# Changing a Minibinder Against a Lactobacillaceae Iron Chaperone

The target was an iron chaperone from Lactobacillaceae, or possibly one domain of it.

Target sequence: MKKNIEINNYINNLEEVSDQELAKHVRKIFFDNLPDDCEEKISYQMPGYYLNGPVIYFAIAAKHVGIYPTPAGVEAAVDQGLLDGYKYSKGAIQIPKNDPQFDSLIVKIIKLRVAQKIEE

Starting binder sequence: SLTKEEKKKIIKKKIKELEKQYKKLLKKIKKNGGKDKKLLKKAKKMVRAIDMLYILLSLIDDMN

Co-folded model of the target and the binder:
């Protein structure tokens, strides 16, 4: 997947250095787990990932990372019992910055969305 | 400029409108046997539009 300078600018504009490092970390998880032909771009002022339509987005918030896998992605994660104990809405999942399963949960959500996109 | 609550109200109203239209489209697809490729493509486009509105609604809540 080609890196897009727009996401570099998003990261560099985060106020806290710890948030900049966290955003780089999440971006690497996305790069390592999304298909190589995904497109990375800014949408709705946040990093977004596209493969013949939207796949997933992320944003750094004050106390959590927001994961936006579309309502279909949230529903699939709920159905698999992945979100017990997490705050979520129809289009968003909140993962606390200090969550002990931070990386593994993000990877599982990405894999669910990729599977849904392949079956389209 | 619009407040956070005014933006959410506008987005929620649009979601309600599109979901009503989507339900009507699903009834039409069922009546036609569920195999009309043009109607199925239209339904996919409507789901994408509704999905993006739900994501945007969630972003307003997260960006304080």
């Amino acid at each position: 997947m080609k890196k897009n300078i727009e996401i570099n600018n998003y990261i560099n504009n985060l106020e806290e250095v710890s948030d900049q490092e966290l955003a780089k970390h999440v971006r690497k998880i996305f790069f390592d787990n999304l298909p190589d032909d995904c497109e990375e771009k800014i949408s709705y002022q946040m990093p977004g990932y596209y493969l013949n339509g939207p796949v997933i987005y992320f944003a750094i918030a004050a106390k959590h990372v927001g994961i936006y896998p579309t309502p279909a992605g949230v529903e699939a994660a709920v159905d698999q019992g992945l979100l017990d104990g997490y705050k979520y809405s129809k289009g968003a999942i909140q993962i606390p910055k200090n969550d002990p399963q931070f990386d593994s949960l993000i990877v599982k959500i990405i894999k669910l969305r990729v599977a849904q996109k392949i079956e389209e | 400029s619009l407040t956070k609550e005014e933006k959410k109200k506008i987005i929620k109203k649009k979601i309600k409108e599109l979901e009503k239209q989507y339900k009507k489209l699903l009834k039409k697809i069922k009546k036609n046997g569920g195999k009309d490729k043009k109607l199925l493509k239209k339904a996919k486009k409507m789901v994408r539009a509704i999905d993006m509105l739900y994501i945007l609604l969630s972003l307003i809540d997260d960006m304080n």

Every structure and binding outcome here came from prediction, and none was measured.

## Round 1: Positions 55 and 56

Changing the binder's isoleucine 55 to glutamate and leucine 56 to phenylalanine, both in its second helix, was expected to reduce affinity. Ile55 had rested against the target's Tyr57, Tyr68 and Gly91, while Leu56 only grazed target Tyr44. The variant could not be placed on the target with confidence, so its new contacts were unknown.

Burying a carboxylate among aromatic rings costs it favorable interactions with water, which made Glu55 a plausible cause. The bulkier Phe56 could also have interfered, and the paired changes could not be separated. The starting sequence remained the working design.

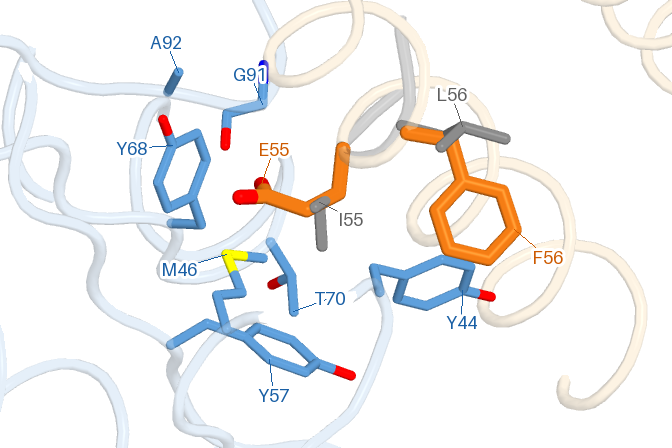
Isoleucine 55 to glutamate and leucine 56 to phenylalanine, laid onto the earlier pose near target Tyr44, Tyr57, Tyr68 and Gly91, with old side chains in gray, new ones in orange and target residues in blue. These views use one predicted model apiece and draw its polar contacts as dashes; the text goes by what most predictions agree on, which may be fewer bonds.

## Round 2: Position 48

Arginine 48 to aspartate, in the binder's second helix, was computed to be favorable. The arginine had hydrogen-bonded to the backbone of target Asn52, but it also held a positive charge close to target Lys117. The shorter, negative aspartate lay against target Pro54 instead.

The binder's Lys44 took over the bond to Asn52, and the backbone of binder Met52 gained a hydrogen bond to target Tyr44. Lys44 now sat near Lys117 itself, so the like-charge pairing had not disappeared. Still, reversing the charge at position 48 probably suited this positive spot better. Asp48 entered the working design.

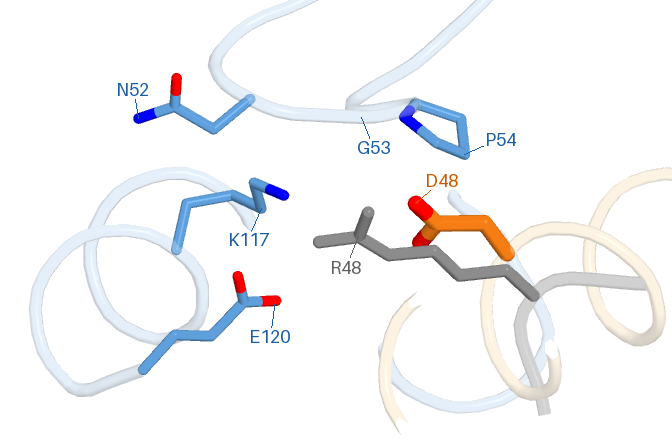
Arginine 48 to aspartate, with target Asn52, Pro54, Lys117 and Glu120.

## Round 3: Positions 9 and 63

With lysine 9 changed to alanine and methionine 63 to phenylalanine, the binder was more likely to bind, by the model. Position 9, in the first helix, had no lasting contact with the target in either form. At the end of the second helix, Met63 had reached only target Ala61, whereas Phe63 spread across Ala59, Ile60 and Ala61.

A broad, rigid ring can cover a nonpolar surface with less loss of freedom than a flexible methionine. That suggested Phe63 was responsible, although a contribution from Ala9 could not be excluded. Both changes were kept.

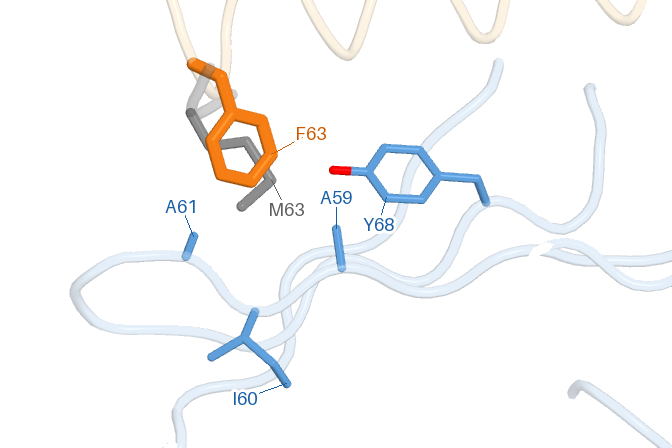
Methionine 63 to phenylalanine, beside target Ala59, Ile60 and Ala61.

## Round 4: Position 57

Leucine 57 to isoleucine left predicted affinity about the same. Although this binder position lay in the second helix, neither side chain steadily touched the target. Nearby, binder Ile55 gained contact with target Gly91, while the Met52 backbone and Leu59 lost their contacts with target Tyr44. These shifts brought no net benefit, and the working design kept leucine.

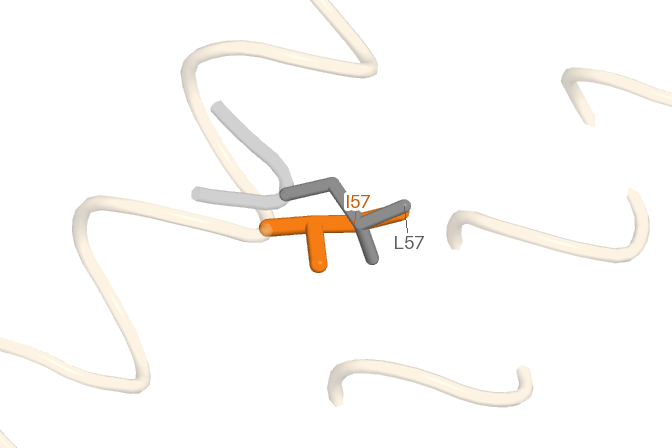
Leucine 57 to isoleucine, with no target residue close enough to draw.

## Round 5: Position 21

Replacing glutamine 21 with lysine in the binder's first helix was computed to be neutral. Neither residue engaged the target, so the added positive charge had no apparent partner there to attract or repel. The change was dropped.

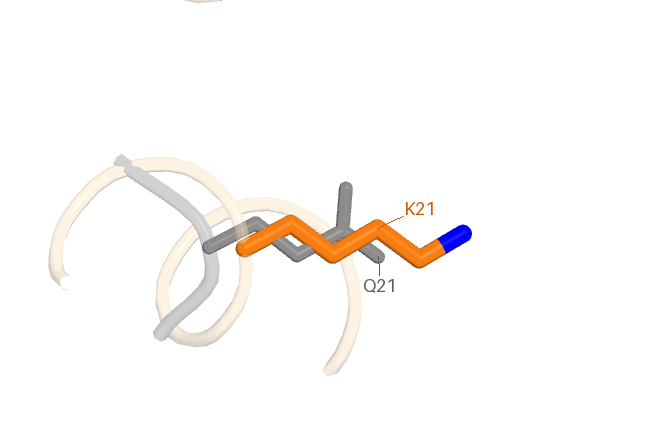
Glutamine 21 to lysine, with no target residue in drawing range.

## Round 6: Position 64

Asparagine 64 to glycine, at the binder's C-terminus, was expected to enhance affinity. Neither residue made a stable contact with the target. Elsewhere, binder Ile55 gained contact with target Gly91, and binder Met52, through its backbone, along with Leu56 and Leu59, lost contacts with target Tyr44.

The contacts did not explain the gain, since similar shifts in round 4 had made no difference. Glycine can adopt backbone angles that suit the end of a helix and might have helped the neighboring Phe63 settle, but that was conjecture. Gly64 was carried forward.

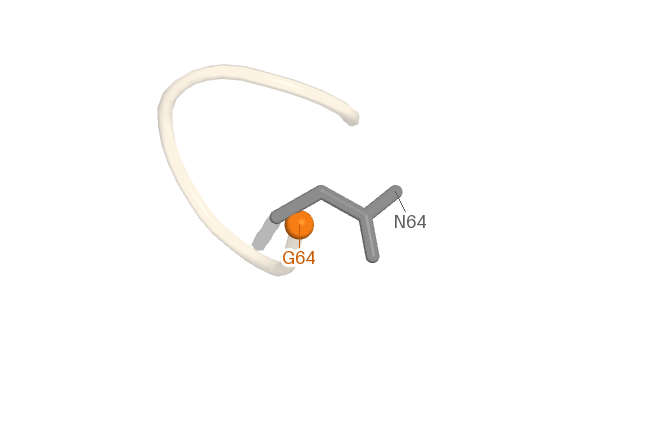
Asparagine 64 to glycine, with no target residue near enough to show.

## Round 7: Position 29

The model found the binder about as likely to bind after isoleucine 29 was changed to valine. This shortened a nonpolar side chain in the first helix, with no steady target contact before or after. Binder Leu56 regained contact with target Tyr44, to no evident advantage. The working design retained Ile29.

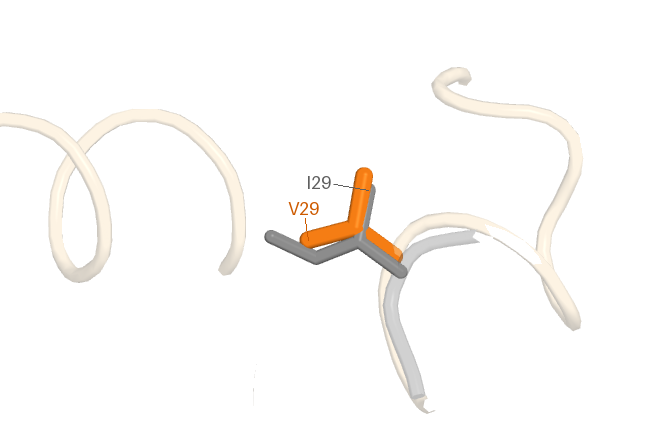
Isoleucine 29 to valine, too far from the target for any of its residues to be drawn.

## Round 8: Position 20

Lysine 20 to alanine had no appreciable effect on expected affinity. Alanine generally suits helices, but neither residue at this site in the binder's first helix held on to the target. The contact between binder Leu56 and target Tyr44 appeared again, also without benefit. Lys20 stayed.

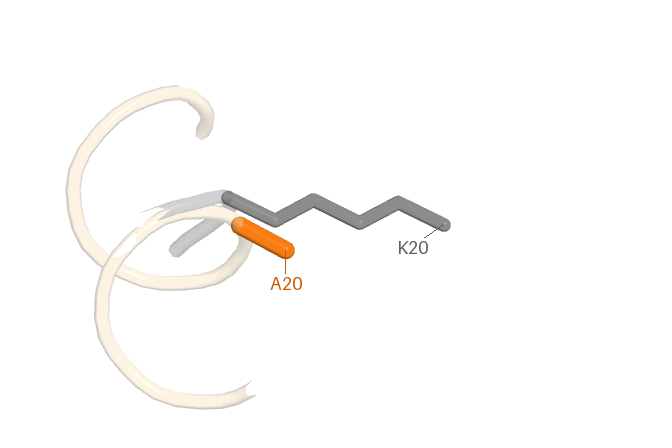
Lysine 20 to alanine, with no target residue close enough to appear.

## Round 9: Position 30

Changing lysine 30 to alanine, further along the binder's first helix, was computed to be neither favorable nor unfavorable. The lysine had no persistent partner on the target, and the alanine found none. Removing this charge appeared to matter little, and the working design was unchanged.

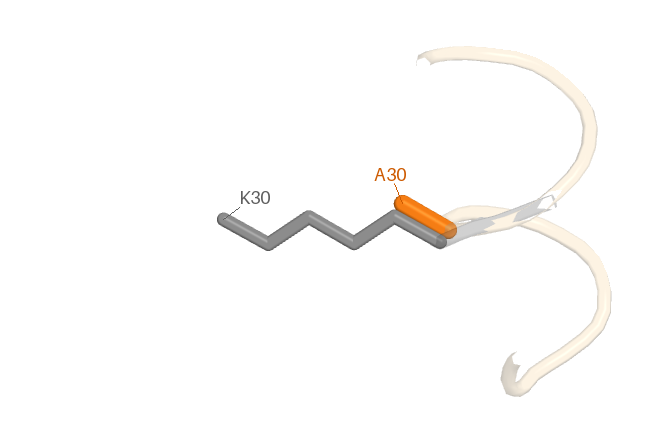
Lysine 30 to alanine, with no target residue within drawing distance.

## Round 10: Position 63

Phenylalanine 63 to isoleucine was expected to reduce affinity sharply. The binder's ring had covered target Ala59, Ile60 and Ala61, but isoleucine only brushed Ala59. A renewed contact between binder Leu56 and target Tyr44 did not compensate.

Both side chains were hydrophobic, so the difference probably lay in shape and reach. Isoleucine branches close to the backbone and cannot offer the flat face of a ring. This single change supported the idea that Phe63 had mattered in round 3, and phenylalanine was retained.

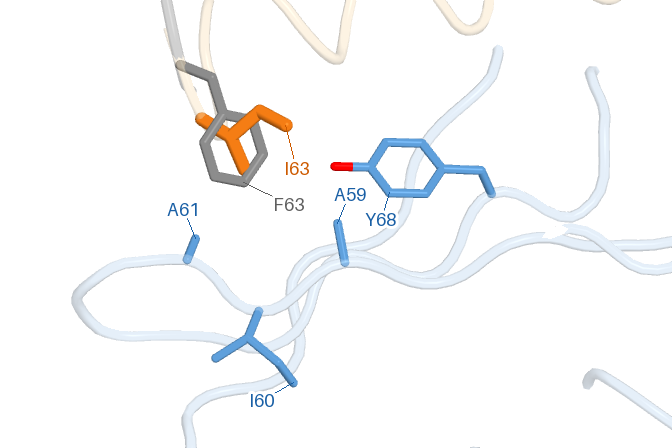
Phenylalanine 63 to isoleucine, near target Ala59, Ile60, Ala61 and Tyr68.

## Round 11: Positions 12, 58 and 60

Together, lysine 12 to arginine, serine 58 to alanine and isoleucine 60 to valine were computed to be favorable. Binder positions 12, in the first helix, and 60, in the second, lacked steady target contacts before and after. Ser58, also in the second helix, had hydrogen-bonded to target Ser89, whereas Ala58 only lightly touched target Tyr68, Ser89 and Ala92.

The design therefore improved despite losing a hydrogen bond. Such bonds often contribute little when water can serve equally well, and alanine favors a helix more than serine does. Either effect might have applied, but none of these changes was tested alone. All three joined the working design.

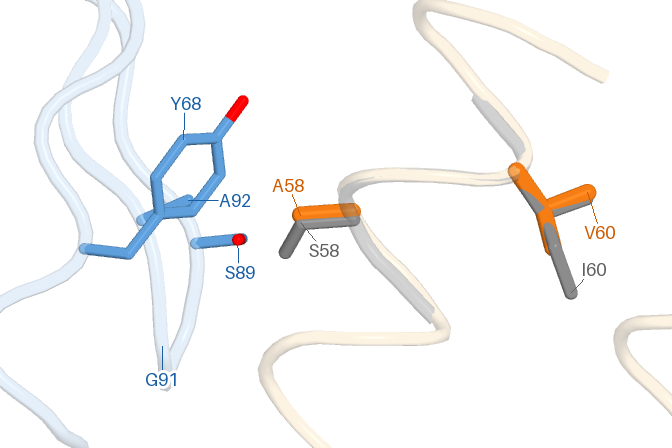
Serine 58 to alanine and isoleucine 60 to valine, with target Tyr68, Ser89, Gly91 and Ala92.

## Round 12: Positions 3, 28 and 41

Predicted affinity held steady when threonine 3 was changed to serine, lysine 28 to glutamate and lysine 41 to arginine. These lay in the binder's opening loop, first helix and second helix, respectively, and none made a lasting target contact in either form. Even with a charge reversal, the set made little difference away from the interface. It was not adopted.

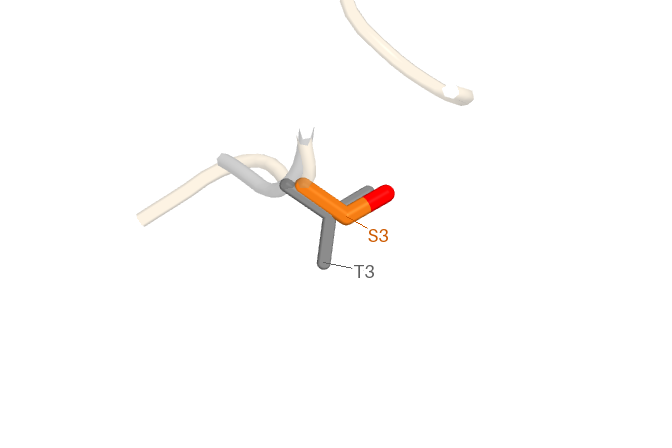
Threonine 3 to serine, with no target residue close enough to include.

## Round 13: Position 63

Phenylalanine 63 to lysine made the binder far less likely to bind, by the model. The ring's contacts with target Ala59, Ile60 and Ala61 vanished, and the lysine merely skimmed target Tyr44 and Gln45. Binder Tyr54 gained a hydrogen bond to target Lys90, while binder Ile55 lost contact with target Gly91.

Lysine had the length, but its charged tip was probably a poor match for the nonpolar patch. Together with the isoleucine result, this suggested that the site needed both reach and a broad hydrophobic face. Phe63 remained in the working design.

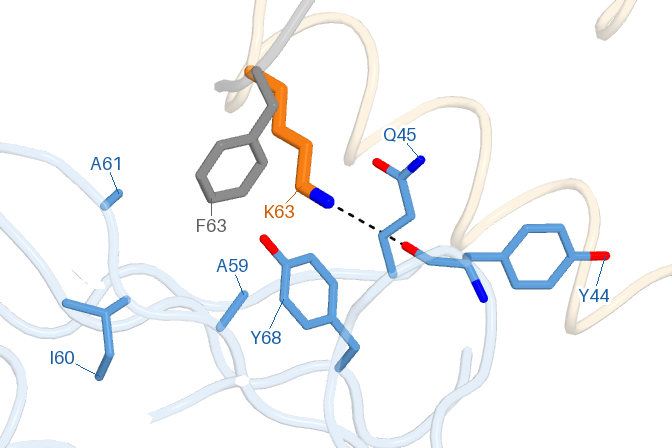
Phenylalanine 63 to lysine, with target Tyr44, Gln45, Ala59, Ile60 and Ala61.

## Round 14: Position 30

Lysine 30 to alanine, now made in the updated working design, was again computed to be neutral. This first-helix position still had no steady contact with the target. The hydrogen bond between binder Asp62 and target Tyr68 was lost without a clear penalty, suggesting that it was not essential on its own. The lysine was kept.

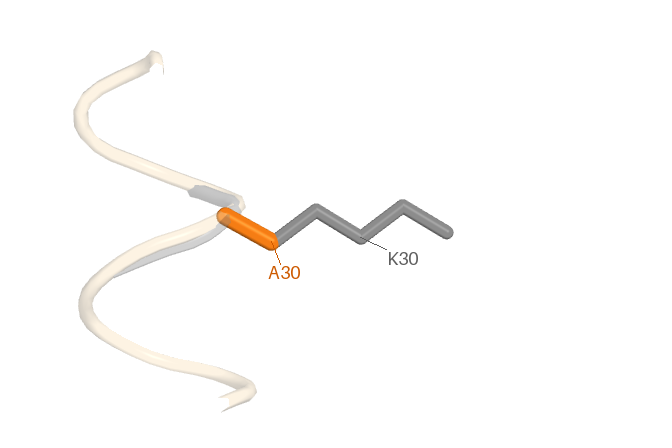
Lysine 30 to alanine, with no target residue near enough to draw.

## Round 15: Position 52

Methionine 52 to tyrosine, in the binder's second helix, was computed to be unfavorable. Methionine had fitted against target Tyr44 and Tyr57, but the new ring reached only Tyr44. Binder Ile55 and Leu59 also came into contact with target Tyr44. Meanwhile, binder Lys44 lost its bond to the target's Asn52 backbone, and binder Asp48 and Asp51 lost their contacts with target Pro54 and Thr70, respectively.

The rigid ring probably could not follow the space that methionine had filled, and shifted the helix as a result. An aromatic side chain thus suited position 63 but not this site. The working design kept Met52.

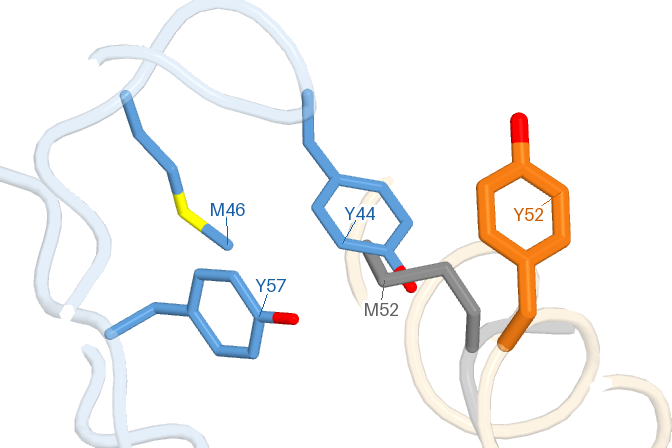
Methionine 52 to tyrosine, among target Tyr44, Met46 and Tyr57.

## Round 16: Positions 3, 41 and 57

Combining threonine 3 to serine, lysine 41 to arginine and leucine 57 to isoleucine left expected affinity essentially unchanged. These conservative changes in the binder's opening loop and second helix involved no steady target contacts, old or new. Binder Tyr54 gained a hydrogen bond to target Lys90 without a noticeable benefit. None of the changes was carried forward.

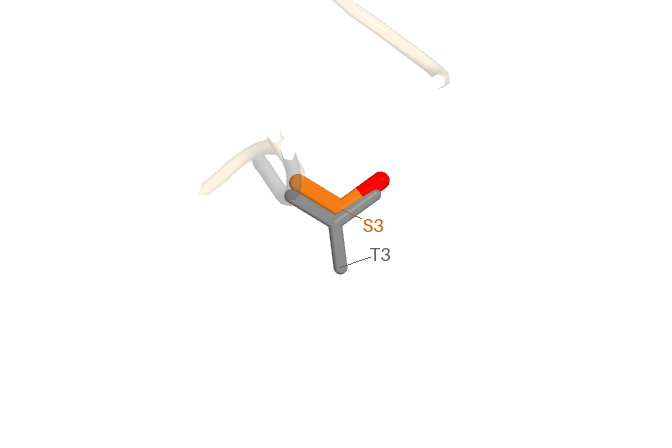
Threonine 3 to serine, with no target residue in range of the close-up.

## The resulting design and what the target favored

The best design was the one from round 11, which had a confidently predicted interface and was far more likely to bind than the starting sequence, by the model. It carried Ala9, Arg12, Asp48, Ala58, Val60, Phe63 and Gly64.

Final binder sequence: SLTKEEKKAIIRKKIKELEKQYKKLLKKIKKNGGKDKKLLKKAKKMVDAIDMLYILLALVDDFG

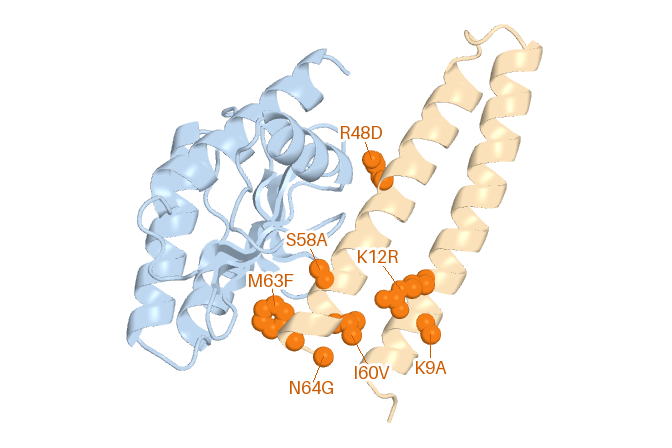
The whole final complex, with the target in pale blue, the binder in pale orange and the side chains that differ from the start as orange spheres.

The predictions favored a binder whose second helix laid well-fitted nonpolar side chains along the target. The clearest preference was for phenylalanine at binder position 63, across target Ala59, Ile60 and Ala61. Flexible Met52 suited target Tyr44 and Tyr57. Binder Ile55 lay against target Tyr57, Tyr68, Thr70 and Gly91, with Leu59 against Met46 and Tyr68 and Tyr54 against Pro71 and Lys90, although none of these binder positions was varied alone.

Polar residues bordered this core. Aspartate was preferred to arginine at binder position 48, beside target Pro54. Binder Lys44 bonded to the target's Asn52 backbone and formed a salt bridge with Glu120, despite lying near Lys117. Binder Asp51 rested on target Thr70 and Pro71, and Asp62 hydrogen-bonded to target His64 and Tyr68, though these residues' own contributions went untested. Glycine was favored at the binder's C-terminus, while most changes away from the interface were neutral.

The predictions argued against isoleucine or lysine at binder position 63, tyrosine at 52, a return to arginine at 48, and glutamate at 55 paired with phenylalanine at 56.